# Fitting a minibinder to a Desulfobacter helix-turn-helix protein

The binder covers a largely helical surface on a helix-turn-helix protein from Desulfobacter, where leucines, isoleucines and a phenylalanine lie among charged side chains. It is a 71-residue minibinder that lays two helices against this face.

Target sequence: MFICMENEPKIFAAWLKKFIKDDKKITAKALAKKINCDPTTISSYIRGRTQPGYEVRKAILDITSVPHEKMMADGRAALVKPNDPAIEKRLSELEKRLNQGKETLRTDIATERHRKVIDKFKDKDLALKLNEILLEIEQMDNSALKEAETVLSLLKIKIEQESTKKRTANGED

Starting binder: SPKSLKGLSEEEKERIKYIEKIKEIFEALFRKYLEAQSDDPKARKEFKKRLESAEKKLEKILKRYKKGKKQ

Folding the sequences together gives this model.
Amino acid sequence: MFICMENEPKIFAAWLKKFIKDDKKITAKALAKKINCDPTTISSYIRGRTQPGYEVRKAILDITSVPHEKMMADGRAALVKPNDPAIEKRLSELEKRLNQGKETLRTDIATERHRKVIDKFKDKDLALKLNEILLEIEQMDNSALKEAETVLSLLKIKIEQESTKKRTANGED
Amino acid sequence: SPKSLKGLSEEEKERIKYIEKIKEIFEALFRKYLEAQSDDPKARKEFKKRLESAEKKLEKILKRYKKGKKQ
């Protein structure tokens, strides 16, 4: 059966790894005992060497009491490799909000573009704050939007003046 | 992409215009910041200071909006 979704087995493995290794909600040994398998089978699932079938994945979610949608969300978040856990959380929240946008294809492209831009910033905390504010700005009333536009326009003008000044100071005509 | 303004209230038309302008400015600022990162450490540091100042001003606007929304 062809699935058009993201690589669900990879997402499941990332979720399971986080659930066992990082959050320590259950040990691999304890989980293996509950589903009647060898602990090395659980390790193989986490590493992606073998992929549990639908029934095994469902059994694991039932035993851990984790809904499928939460497993998918947590697994997607765990696939991001951030420098800082706080940054990882904020990136996951931003991605979720962008993916829930009304224009799905445009939102998917915007999410990828924002991720690539944030990854290039050496000061990721600042980049994340600015993107979070941008998403909130669209919900403001016209008075607040006008104020925000003014702040950003003044910044743009100042930066453009700095670029012109450097070109002129370098003198080259 | 701009949407058709036909049938929208004057308030909604004005809103769309401000949002479009804000998005354009953000894209231009991000492009300039990436250029500064690759060109000159002094320029990058100065650009960062300007972004931090703008971030603080935008944060104040957002907080005031959210506080007024609570009534």

All structures and binding effects here are model predictions, and experiments might show something different. Each step alters the working design, the best binder so far. Residues numbered above 71 belong to the target.

## 1. Isoleucine 19 to arginine

The variant with isoleucine 19 changed to arginine is estimated to have higher affinity than the starting binder. In the first helix, Ile19 rests against the target's Glu138 and Leu145. Arginine keeps both contacts and adds a salt bridge to Glu138, plausibly because it combines a long aliphatic stem with a positive tip. The change is carried forward.

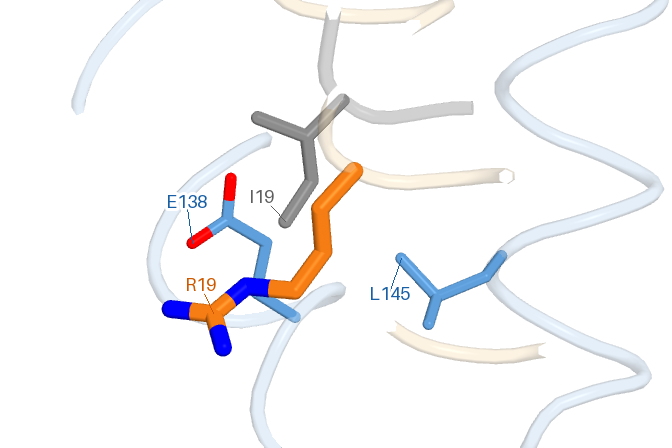
Isoleucine 19 to arginine beside target Glu138 and Leu145, with the old side chain gray, the new one orange and target residues blue. Each close-up shows one of several predicted models, with close polar atoms joined by dashes; the text follows the consensus of the predictions, so the two can differ.

## 2. Arginine 19 to methionine, glutamate 52 to tryptophan, arginine 64 to tyrosine

Here arginine 19 to methionine, glutamate 52 to tryptophan and arginine 64 to tyrosine are modeled together, and they appear to impair binding. Met19 keeps the packing but not the salt bridge to Glu138. In the second helix, Tyr64 gives up the salt bridge to Glu147, while Trp52 simply touches Leu126 as the glutamate does. The lost charge pairs are a likely cost, though no change is isolated. We keep the working design.

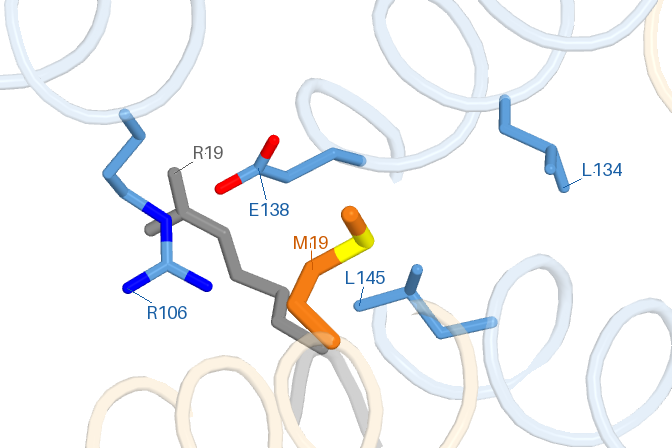
Arginine 19 to methionine near target Arg106, Leu134, Glu138 and Leu145, with the old binder laid onto the new pose.

## 3. Arginine 19 to aspartate, leucine 29 to arginine, arginine 44 to tyrosine

Once we change arginine 19 to aspartate, leucine 29 to arginine and arginine 44 to tyrosine, the predicted interaction is severely undermined. The binder cannot be placed reliably, so we can reason only from the old contacts. Aspartate would bring negative charge toward Glu138, and Arg29 would put positive charge beside Leu155 and Lys156. Either could hurt, whereas Arg44 only grazes Lys122 to begin with. All three are dropped.

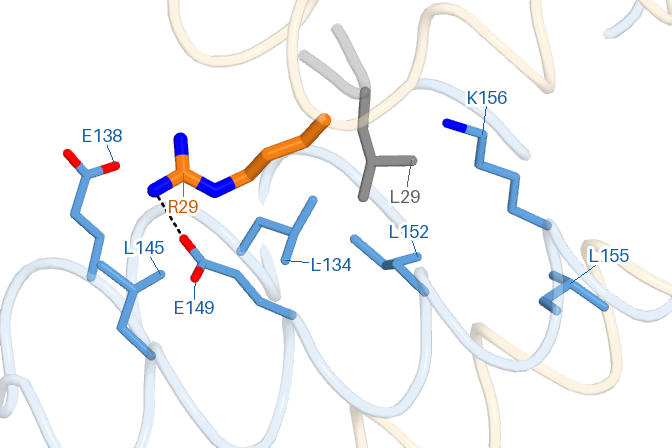
Leucine 29 to arginine, with target residues including Leu152, Leu155 and Lys156.

## 4. Glutamate 11 to leucine, leucine 29 to tyrosine, leucine 51 to glutamine

Changing glutamate 11 to leucine, leucine 29 to tyrosine and leucine 51 to glutamine should make binding much weaker. Position 11 loses its backbone hydrogen bond to Asn142. Tyr29 keeps Leu155 and trades Lys156 for Leu130 and Ile159. Gln51 hydrogen-bonds to the backbone of Leu126 but lets go of Leu130. Polar groups may sit poorly among these leucines, but we cannot apportion the damage, and the set is discarded.

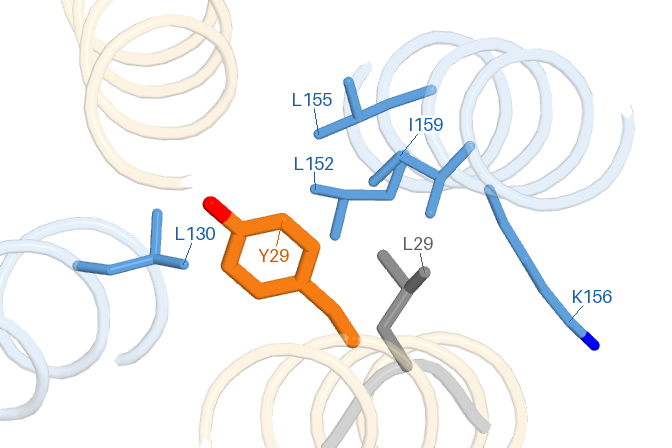
Leucine 29 to tyrosine among target Leu130, Leu152, Leu155, Lys156 and Ile159.

## 5. Phenylalanine 30 to leucine

Judged against the working design, phenylalanine 30 to leucine confers improved predicted binding. The ring lies against Ala127, whereas the leucine nestles among His114, Ile118 and Phe121. The binder's Lys23 and Glu27 also gain contact with His114, suggesting that the smaller side chain lets the first helix seat better. Leu30 stays.

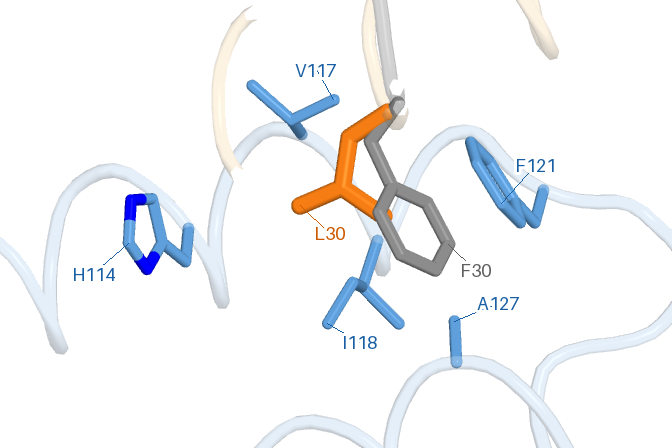
Phenylalanine 30 to leucine near target His114, Ile118, Phe121 and Ala127, with the old binder laid onto the new pose.

## 6. Phenylalanine 26 to arginine

With phenylalanine 26 changed to arginine, estimated affinity is lower than the working design's. A turn away from Leu30, Phe26 touches His114, Leu130, Asn131 and Leu134. Arginine retains only Leu134, and the binder's Lys23 and Glu27 lose their hold on His114. This pocket seems to prefer a broad nonpolar ring, so Phe26 remains.

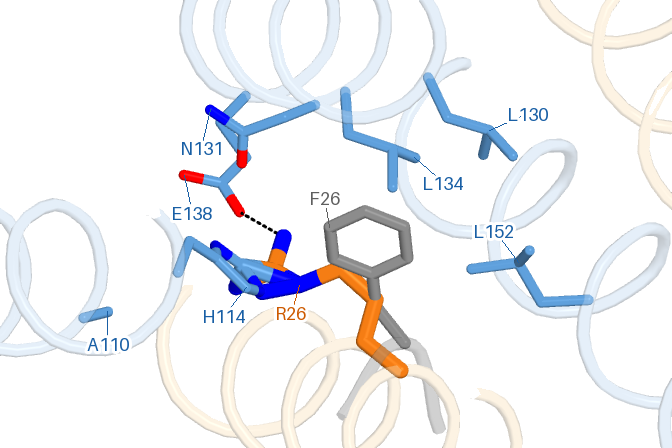
Phenylalanine 26 to arginine, with target residues including His114, Leu130, Asn131 and Leu134.

## 7. Glutamine 37 to glutamate, leucine 62 to alanine, tyrosine 65 to histidine

Modeled together, glutamine 37 to glutamate, leucine 62 to alanine and tyrosine 65 to histidine appear to enhance binding. Gln37 has no stable partner, but Glu37 lies against the target loop at Phe121 and Lys122 and hydrogen-bonds to the backbone of Lys122 and Asp123. In the second helix, Ala62 keeps Met140 while releasing Glu136 and Ile137. His65 retains the tyrosine's hydrogen bond to Glu147 and adds one to Asp141. This step cannot divide the credit, and all three go forward.

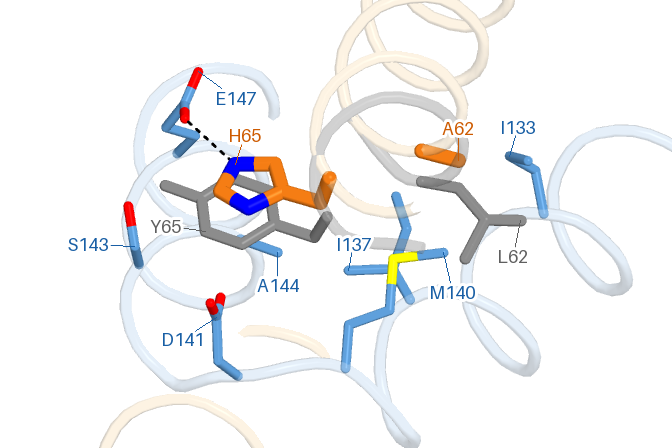
Tyrosine 65 to histidine and leucine 62 to alanine, with target residues including Ile137, Met140, Asp141 and Glu147.

## 8. Glutamate 11 to proline

Once glutamate 11 becomes proline, the predicted interaction is essentially preserved. This residue, near the start of the first helix, hydrogen-bonds to Asn142 through its backbone, and proline does too. Helices often tolerate proline in their first turn, which may explain the result. With no clear gain, Glu11 stays.

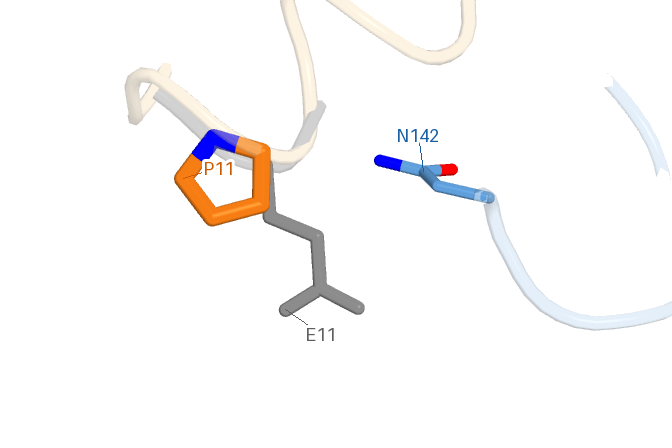
Glutamate 11 to proline beside target Asn142.

## 9. Glutamate 20 to glutamine

Changing glutamate 20 to glutamine should make little difference to binding. The salt bridge to Arg106 disappears, but glutamine still touches that arginine and hydrogen-bonds to Glu103. One polar interaction seems to compensate for the other, and we retain Glu20.

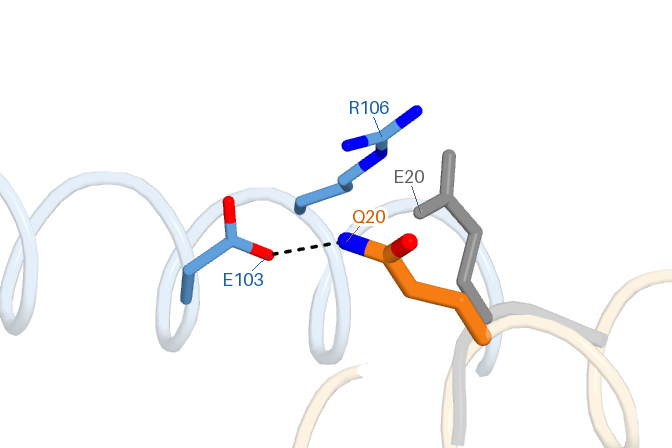
Glutamate 20 to glutamine near target Glu103 and Arg106.

## 10. Arginine 19 to isoleucine

Against the working design, arginine 19 to isoleucine confers greatly diminished predicted binding. Arg19 now lies against Thr107 and Glu138, while isoleucine meets Leu105 and Leu145 instead. The binder's Lys6, Leu8 and Ile16 also lose contact with Asn99, Gln100 and Glu103, respectively. Arginine's reach and charge near Glu138 may help hold this whole end in place, so it stays.

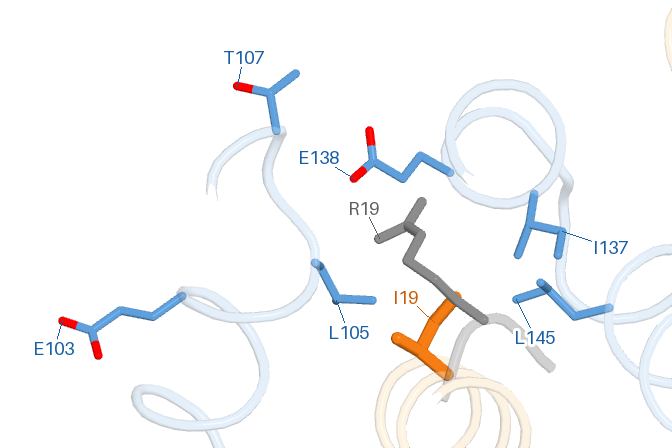
Arginine 19 to isoleucine, with target residues including Leu105, Thr107, Glu138 and Leu145.

## 11. Glutamate 46 to alanine

The glutamate 46 to alanine variant has an estimated affinity close to the working design's. Glu46, in the second helix, sits near the like-charged Glu162, and alanine makes no lasting target contact. Any repulsion is apparently too mild to matter, and the change is not adopted.

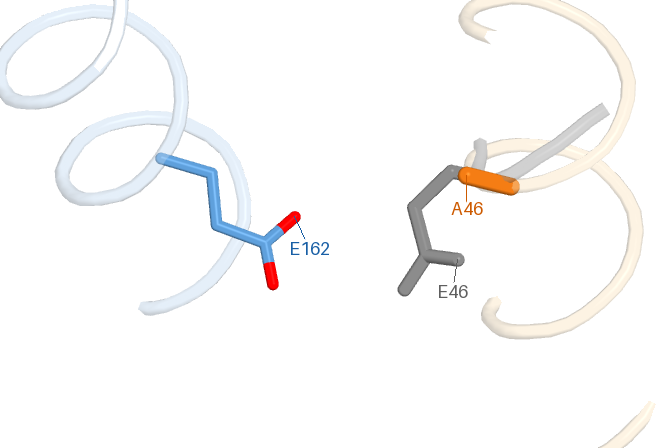
Glutamate 46 to alanine near target Glu162.

## 12. Lysine 48 to glycine

When lysine 48 to glycine is modeled, it appears to leave binding largely unaffected. Lys48 only brushes Asp123 and Leu126 in the working design, and glycine still skims Leu126. There seems to be little interaction to lose. The lysine is kept.

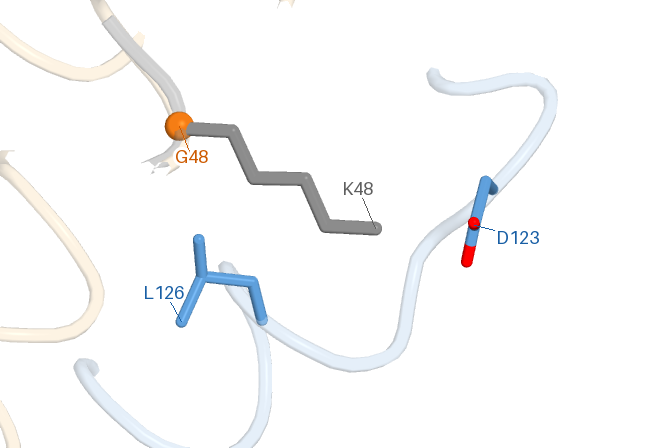
Lysine 48 to glycine near target Asp123 and Leu126.

## 13. Leucine 51 to valine

Once leucine 51 becomes valine, the predicted interaction is undermined. Leu51 spans Leu126 and Leu130, but the shorter valine reaches only Leu126. The binder shifts, and its Lys6, Leu8 and Glu11 lose target contacts. Gln51 also misses Leu130, which suggests that both length and nonpolar character matter here. Leu51 remains.

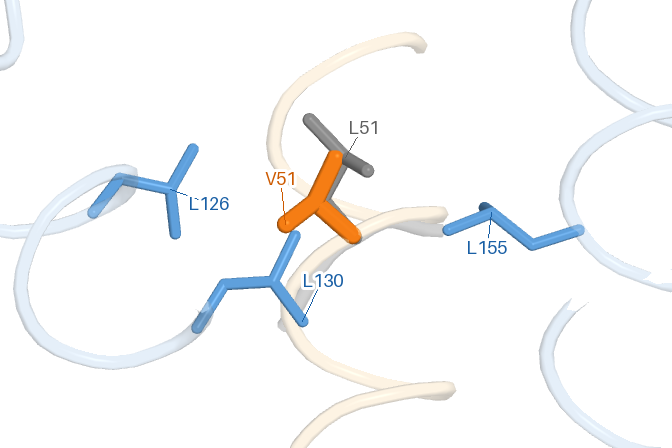
Leucine 51 to valine beside target Leu126, Leu130 and Leu155.

## 14. Lysine 21 to phenylalanine

Changing lysine 21 to phenylalanine should make binding weaker. The ring keeps the lysine's contact with Glu149 and adds Leu152, so local packing alone does not explain the result. The binder moves, however, and its Lys6, Leu8 and Arg19 lose contacts along the target helix from Asn99 to Thr107. That may outweigh the added packing, and we keep Lys21.

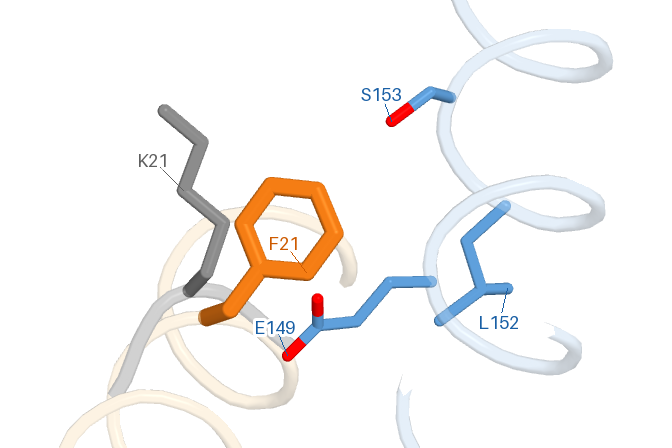
Lysine 21 to phenylalanine near target Glu149, Leu152 and Ser153, with the old binder laid onto the new pose.

## 15. Glutamate 37 to glutamine

Compared with the working design, glutamate 37 to glutamine confers diminished predicted binding. Glutamine still touches Phe121 and hydrogen-bonds to the backbone of Lys122, but loses the packing against Lys122 and the bond to Asp123. A carboxylate can accept hydrogen bonds at both oxygens, which probably suits this loop better. The reversal supports a contribution from Glu37 in step 7, and the glutamate stays.

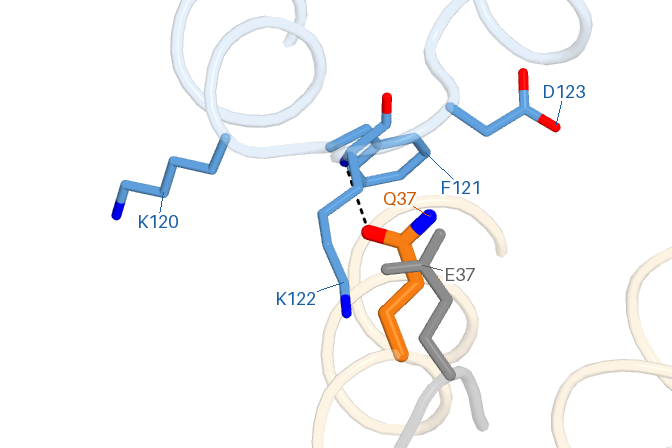
Glutamate 37 to glutamine beside target Lys120, Phe121, Lys122 and Asp123.

## What this target wants from a binder

The best design is the one from step 7, carrying Arg19, Leu30, Glu37, Ala62 and His65. It is predicted to bind far better than the starting binder, with a confidently modeled interface.

Final binder: SPKSLKGLSEEEKERIKYREKIKEIFEALLRKYLEAESDDPKARKEFKKRLESAEKKLEKIAKRHKKGKKQ

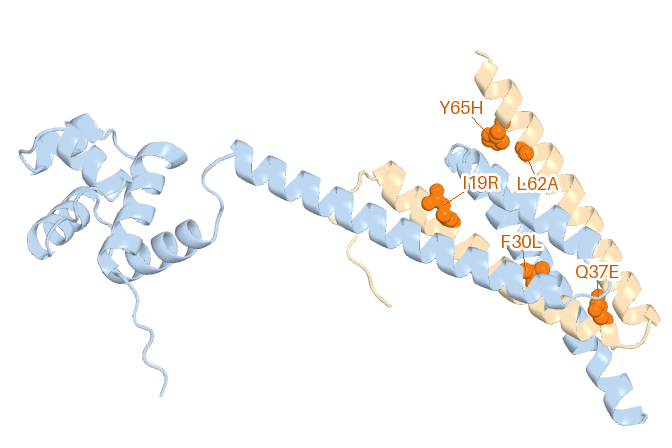
The final complex, with the target pale blue, the binder pale orange and side chains that differ from the start as orange spheres.

The predictions favor a nonpolar center of well-matched side chains: the binder's Phe26 against Leu130 and Leu134, Leu30 against Ile118 and Phe121, and Leu51 spanning Leu126 and Leu130. Around it, they favor a long, positive Arg19 near Glu138 and a carboxylate at 37 for the backbone of Lys122 and Asp123. Ala62 and His65 fit beside Met140 and Asp141, though their separate worth is untested. Binder positions 11, 20, 46 and 48 each tolerate a substitution without clear gain.

The predictions argue against isoleucine at 19, an aromatic ring at 21 or 30, arginine at 26, glutamine at 37 and a shorter side chain at 51. Leu29 and Arg64 are also safest left alone, although that evidence comes only from combined changes.